# Reshaping a nanobody against a cupin barrel protein

The surface this nanobody covers on its target, a Cupin 2 conserved barrel domain-containing protein, is made of strands, adjoining loops and a helical stretch, with aromatic and charged side chains intermingled.

Target sequence: MKKPFRYFKDLRGEIQKFSCKGAEFNLIFTKKGAYRSGDVHKSAQYDIILKGGFEITMRKGKKNVKIRAGKNRLVVIPKNTPHLFRAMKDSVMIEWWDGKFEAAYYMPYRKIVEESIARAKKGR

Starting nanobody: QVQLQESGGGLVQAGGSLRLSCAASGSIFSSYNTGWYRQAPGKQREFVAISFGGDPKYAGSVKGRFTISRDNAKNTVYLQMNSLEPEDTAVYYCNVRGDDFSYWGQGTQVTVSA

In silico complex, binder last:
Amino acid sequence: MKKPFRYFKDLRGEIQKFSCKGAEFNLIFTKKGAYRSGDVHKSAQYDIILKGGFEITMRKGKKNVKIRAGKNRLVVIPKNTPHLFRAMKDSVMIEWWDGKFEAAYYMPYRKIVEESIARAKKGR
Amino acid sequence: QVQLQESGGGLVQAGGSLRLSCAASGSIFSSYNTGWYRQAPGKQREFVAISFGGDPKYAGSVKGRFTISRDNAKNTVYLQMNSLEPEDTAVYYCNVRGDDFSYWGQGTQVTVSA
């Protein structure tokens, strides 16, 4: 039985990273109302929602496109598509890419994530 | 935790060059994304450059003028800025992230005079 090789925890919950035979994936726990991502990847991203649900915003051209995804749904974020996740409930998802992990922030979305984290720290 | 310290900013005339450095406390593994962002007065912080696996990506406004690089032995990320323009005036921030964490430096001021 393998342990995660990297583990990160903050006020939003936690991310556990696993590797098996060269494949890497994340198990992500996110508290209701928390934001994640605010970035873009050269590779397509895949998320399966195991519990709860997310509102997912994607930047397609000049438009923000929102979808909602709940338990047992596969979400596909196309390559080069800025995206933002907000947990509508306490949520769990598995996340991976069709290439190596790499990311740049899309600052209009990442600002939302970082401001939300800052507000949560002050409310403690 | 990783702490980042930028240096190399300053005042330079248009057409000039600067080299920014970002020193990290602790090891920056090759699997981490490293990048540079900037924020001009009254504007939103914006992407400048990212390096991942030796395949860099640049914002359109700096492509061909800026080069991101990394010295693993010195645990340091660089931004070589050539042909500087007044519009490049900003605070420049170093960023290091994996998929489970993100670290920002405190920033270094770059001012490009006409």

All structures and binding outcomes here are computed, not measured. Numbering runs sequentially along each chain, without an antibody scheme. Each variant is made from the best design so far, the incumbent, and compared with it.

## G to L at position 98, D to P at position 100

The starting nanobody has no reliable placement, so these CDR3 residues have no assignable contacts. What do the mutations do to binding?

Result: They improve predicted binding, and both carry forward. Binder L98 rests against target R6, and binder P100 against target F8. Added nonpolar surface and a stiffer loop may both help, though neither mutation is tested alone.

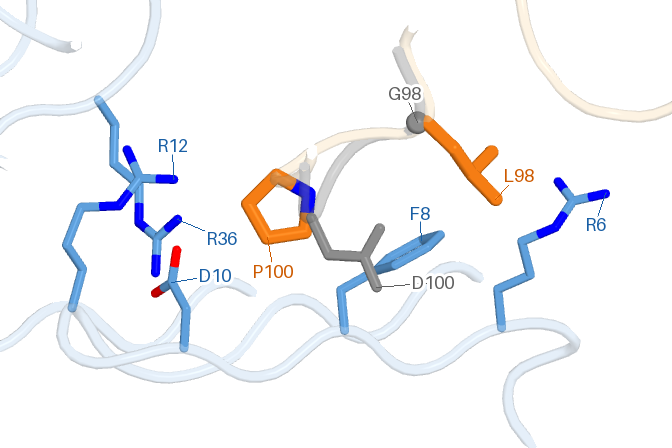
Mutations to L98 and P100 near target R6, F8, D10, R12 and R36, with the old binder overlaid on the new pose (old side chains gray, new orange, target blue). Throughout, dashed lines are the polar contacts of just the one model drawn; some don't hold up in repeat predictions, and the text doesn't count them.

## D to F at position 99

Binder D99 in CDR3 lies near another negative charge, target D39. Is the phenylalanine variant predicted to bind more strongly?

Result: No, it appears to bind far more weakly, with no dependable pose. Removing an apparent repulsion ought to help, so the contacts do not explain this.

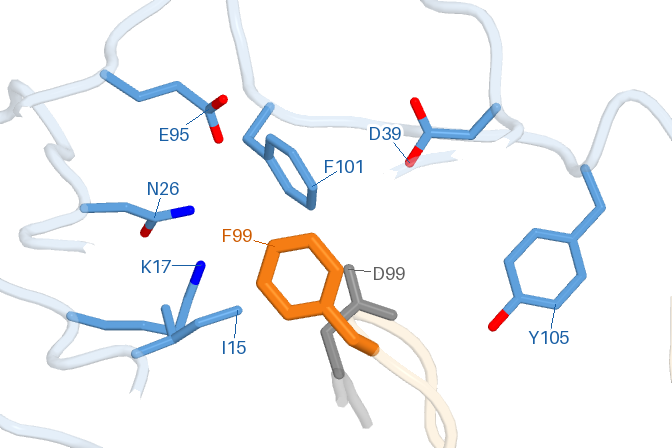
D to F at position 99, with target I15, K17, N26, D39 and Y105.

## I to L at position 50, D to V at position 99

Binder I50 in CDR2 touches target A104, while binder D99 still neighbours target D39. Would these mutations be expected to raise or lower binding?

Result: Lower it sharply, most likely. The nanobody loses its defined placement. A second nonpolar replacement suggests that position 99 needs polarity, although the change at 50 may contribute.

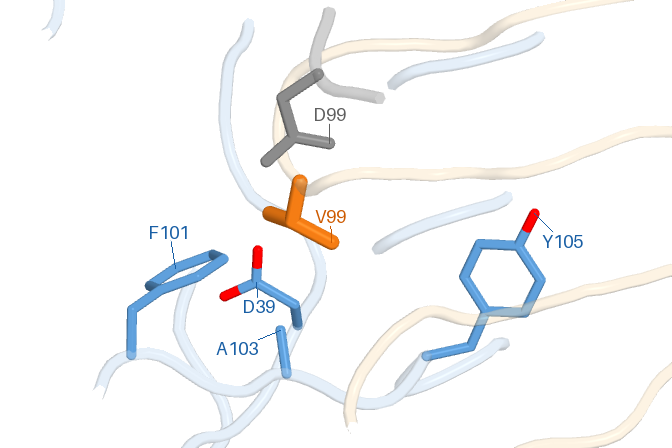
D to V at position 99, with target D39, F101, A103 and Y105.

## F to V at position 101, S to E at position 102

In CDR3, binder F101 lies against target F8, and binder S102 touches and hydrogen-bonds to target Y105. Does this pair favour or disfavour binding?

Result: It strongly disfavours predicted binding, and no convincing pose emerges. Losing an aromatic contact, or forcing a larger, charged group against the tyrosine, could be responsible.

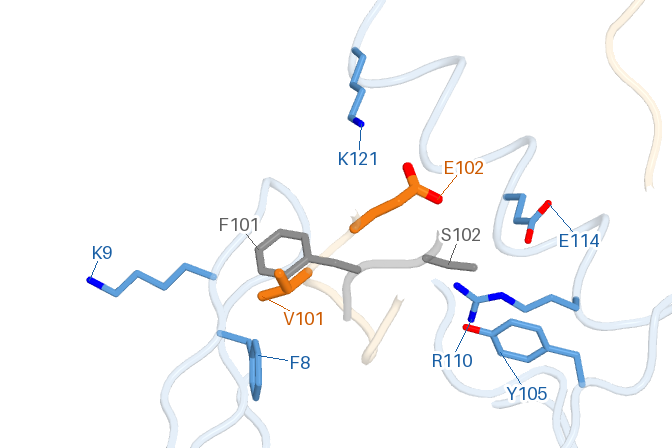
Mutations to V101 and E102, with target F8, K9, Y105, R110 and E114.

## N to D at position 95, D to P at position 99

Binder N95 in CDR3 grazes target Y105, and binder D99 sits near target D39. Does changing them sacrifice binding strength?

Result: Yes, much predicted strength is sacrificed, and the placement becomes uncertain. Proline again removes polarity at 99 and may distort the loop, but the new charge at 95 could also matter.

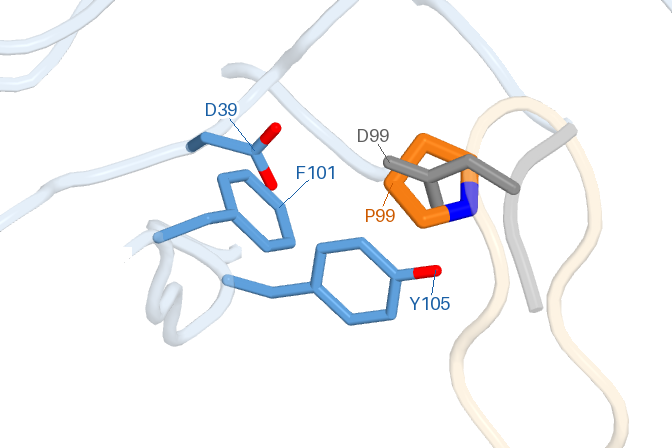
D to P at position 99, overlaid on the earlier pose, with target D39, F101 and Y105.

## R to W at position 97, P to H at position 100

Binder R97 in CDR3 forms a salt bridge with target D39 and touches target Y105, while binder P100 meets target F8. How does binding respond?

Result: Predicted binding is severely impaired, with no trustworthy pose. The bulky tryptophan may fit poorly, or the loop may miss its proline.

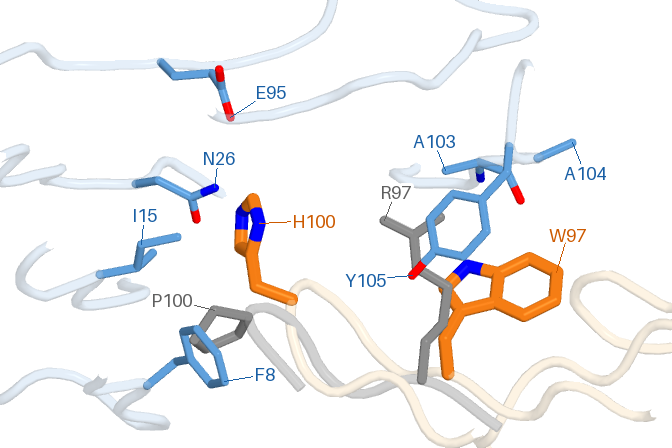
Mutations to W97 and H100, with target F8, I15, N26, A103 and Y105.

## F to S at position 29

Binder F29 in CDR1 makes no lasting contact with the target. Is the serine variant predicted to bind more strongly?

Result: Yes, it appears to bind far more strongly and becomes the incumbent. S29 also lacks a lasting contact, but binder K57 gains a salt bridge to target E102. Local contacts offer no explanation, so the effect may be indirect, perhaps through loop shape.

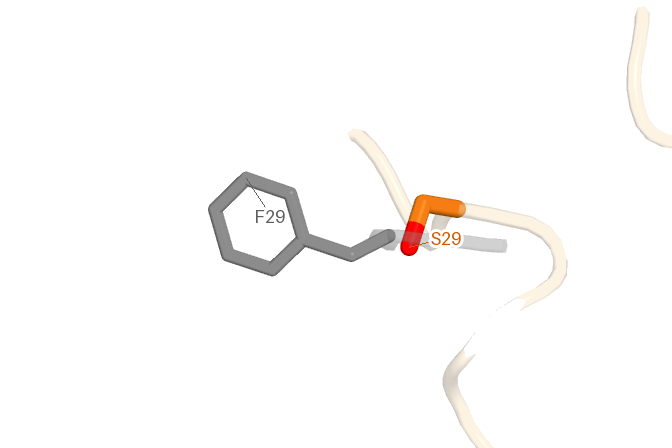
F to S at position 29, with no target residue near enough to draw.

## G to T at position 53, R to L at position 97

Binder G53 in CDR2 has no regular target partner, while binder R97 pairs with target D39 and leans on target Y105. Relative to the incumbent, should binding rise or fall?

Result: It is expected to rise, and both mutations are kept. Binder T53 hydrogen-bonds to target E102, including through the backbone, and binder L97 nestles against target A103 and Y105.

The pose shifts. Binder N33 now touches target E102, and binder D99 gains a backbone hydrogen bond to target R6 and a salt bridge to target K17. Salt bridges to target D39, K100 and E102 disappear, as does binder Q44's contact with target P108. The new fit seems to outweigh those losses, though the credit cannot be divided between the mutations.

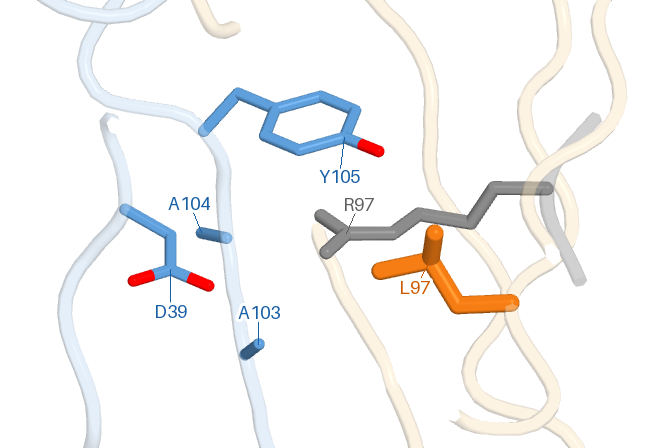
R to L at position 97, with target D39, A103, A104 and Y105.

## P to Q at position 100

Binder P100 now sits against target R6, F8 and I15. Does glutamine favour or disfavour binding?

Result: It heavily disfavours modelled binding. Q100 still touches target I15 and hydrogen-bonds to target N26 and E95, but binder D99 loses its hydrogen bonds to target R6 and N26 and its contact with target F101. Proline probably both fits the nonpolar patch and holds its neighbour in place.

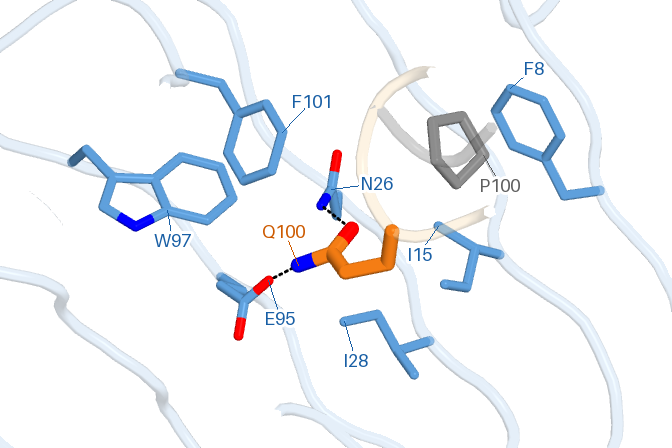
P to Q at position 100, with target F8, I15, N26, E95 and F101.

## D to S at position 55, K to Y at position 57

In CDR2, binder D55 brushes target K42, and binder K57 no longer has a steady target partner. Do these mutations cost binding strength?

Result: Yes, predicted strength falls. Binder Y57 touches target K42 and hydrogen-bonds to target E102, and binder Y32 gains contacts with target K17 and E24. However, binder Y37, L97 and L98 lose their packing against target M107, Y105 and R6, respectively, apparently a poor trade.

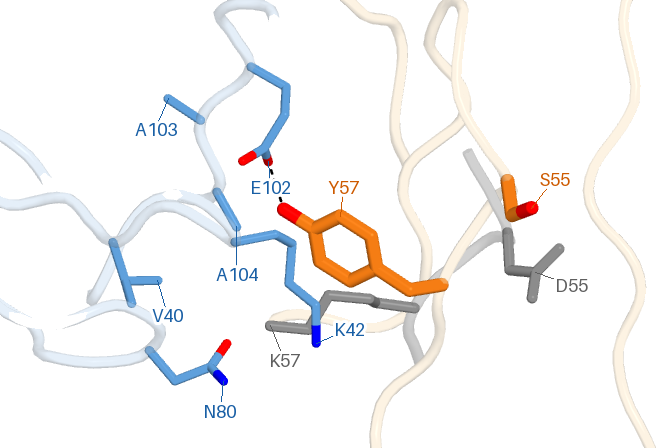
Mutations to S55 and Y57, with target V40, K42, N80 and E102.

## G to S at position 54

Binder G54 in CDR2 has no persistent target contact. What does serine do to binding?

Result: It improves computed binding and joins the incumbent. S54 has no persistent contact either, so contacts leave the gain unexplained. Replacing a flexible glycine may steady the loop.

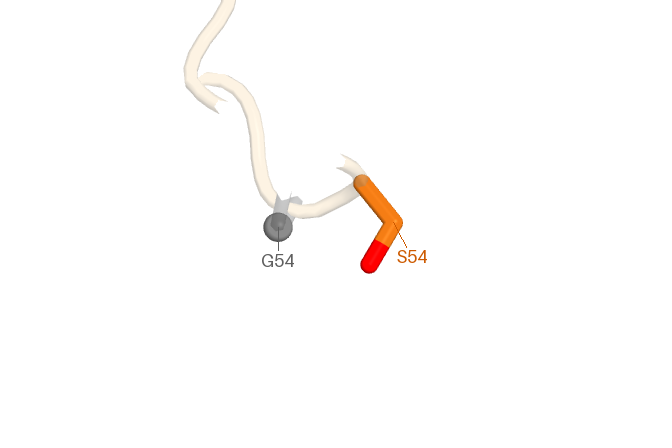
G to S at position 54, with the old binder overlaid on the new pose and no target residue close enough to draw.

## F to M at position 52, L to G at position 97

Binder F52 in CDR2 covers target K42, E102 and A103, and binder L97 meets target A103 and Y105. Would these mutations be expected to raise or lower binding?

Result: Lower it greatly, most likely. No clear pose remains, plausibly because two side chains flanking target A103 lose their shape or bulk together.

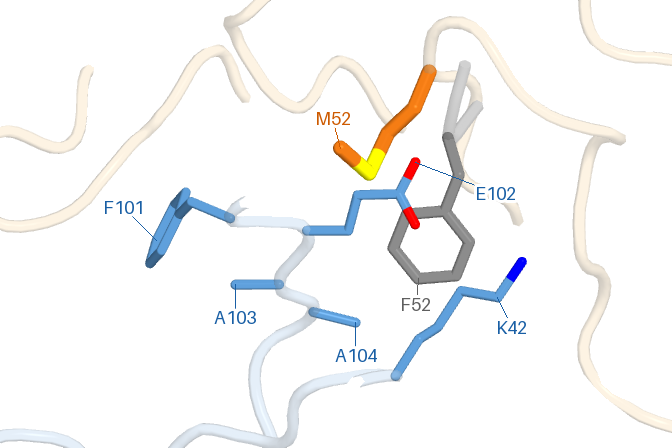
F to M at position 52, overlaid on the earlier pose, with target K42 and F101 to A104.

## L to V at position 97

Here only binder L97, against target A103 and Y105, changes. Does valine favour or disfavour binding?

Result: It strongly disfavours predicted binding and leaves the pose unresolved. Valine is nonpolar but shorter and branched nearer the backbone, which suggests that reach and shape matter here.

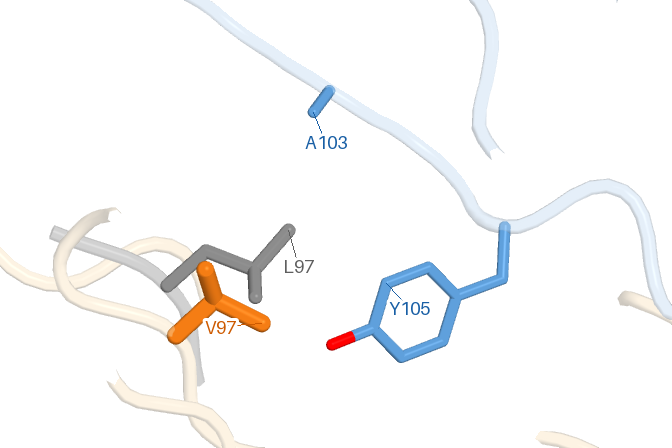
L to V at position 97, with target A103 and Y105.

## D to S at position 55, S to G at position 102

Binder D55 skims target K42, and binder S102 hydrogen-bonds to target Y105. Does this pair sacrifice binding strength?

Result: No, predicted strength is about preserved, and the incumbent stays. Binder S55 and G102 only graze those same partners. Binder L97, D99 and W104 gain contacts with target A104, W97 and M107, respectively, perhaps offsetting the lost hydrogen bond.

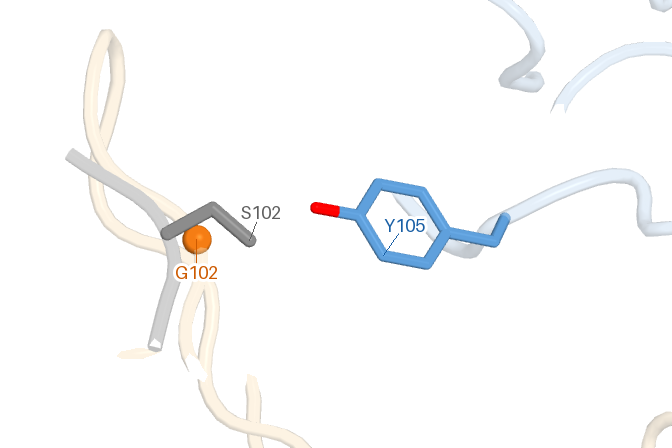
S to G at position 102, with target Y105.

## F to M at position 52, P to S at position 100

Binder F52 contacts target K42, E102 and A103, while binder P100 contacts target R6, F8 and I15. What happens to binding?

Result: Modelled binding is badly impaired, and the nanobody cannot be placed reliably. Either lost ring could be the cause, since methionine at 52 is never tested alone.

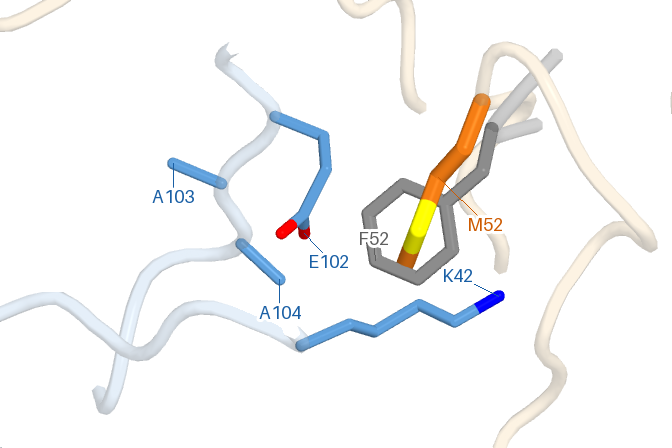
F to M at position 52, with target K42, E102, A103 and A104.

## L to I at position 98

Binder L98 rests on target R6. Is the isoleucine variant predicted to bind more strongly?

Result: No, it appears comparable, so leucine stays. I98 keeps the contact, although binder W104 loses its hydrogen bond to target E114. Similar nonpolar bulk seems sufficient here.

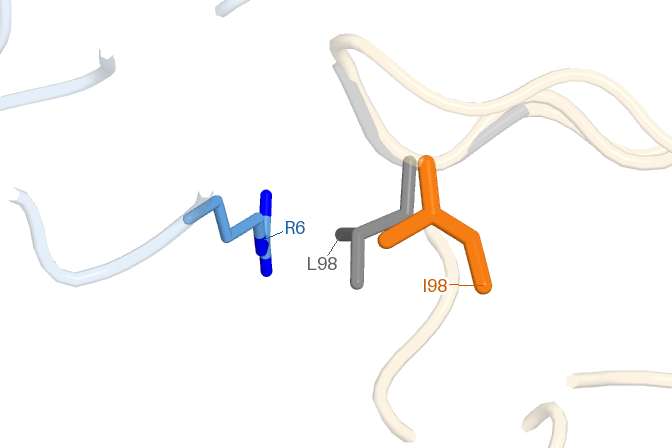
L to I at position 98, with target R6.

## L to A at position 97, L to S at position 98

Binder L97 touches target A103 and Y105, and binder L98 touches target R6. Relative to the incumbent, should binding rise or fall?

Result: It is expected to fall steeply, with no settled pose. This fits the other shortened side chains at 97, though serine at 98 may add to the loss.

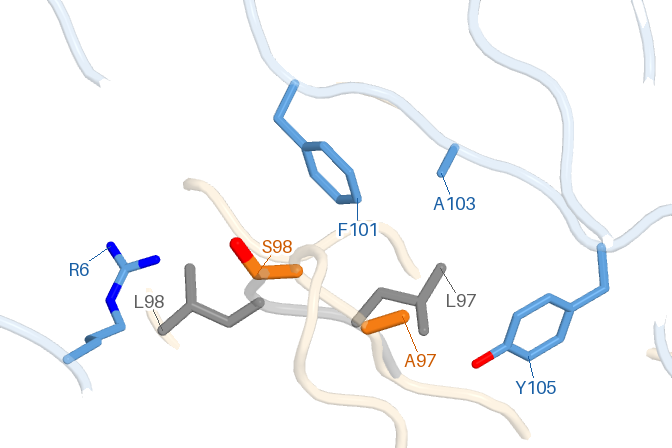
Mutations to A97 and S98, overlaid on the earlier pose, with target R6, F101, A103 and Y105.

## What this target wants from a binder

The best design carries S29, T53, S54, L97, L98 and P100. It is predicted to bind far better than the starting nanobody, through a confidently modelled interface.

Final sequence: QVQLQESGGGLVQAGGSLRLSCAASGSISSSYNTGWYRQAPGKQREFVAISFTSDPKYAGSVKGRFTISRDNAKNTVYLQMNSLEPEDTAVYYCNVLLDPFSYWGQGTQVTVSA

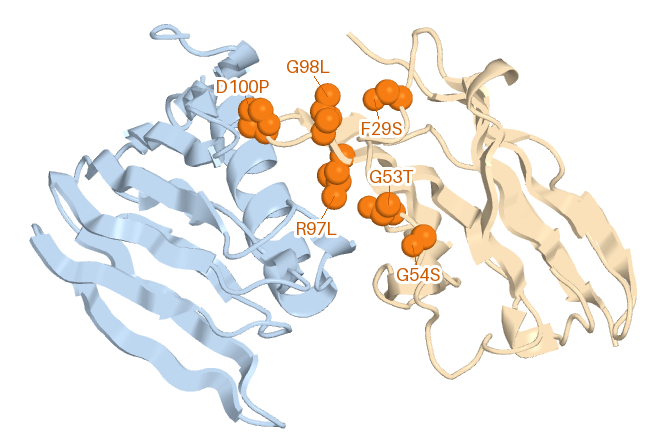
The final complex, with the target pale blue, the binder pale orange and the mutated side chains as orange spheres.

The predictions favour a CDR3 spanning two patches. Against target A103 and Y105, they favour a nonpolar side chain with leucine's reach at binder position 97. Around target R6, F8 and I15, they favour leucine or isoleucine at binder position 98, proline at 100 and probably an aromatic ring at 101. Amid these, binder D99 supplies polar links to target R6, K17 and N26.

In CDR2, the favoured design sets an aromatic F52 and a hydrogen-bonding T53 against target E102, while framework Y37 and W104 help enclose target Y105. Serines at binder positions 29 and 54 are favoured despite lacking steady target contacts.

The predictions argue against shortening binder residue 97, making 99 nonpolar, replacing the proline at 100, or trading established packing for extra hydrogen bonds.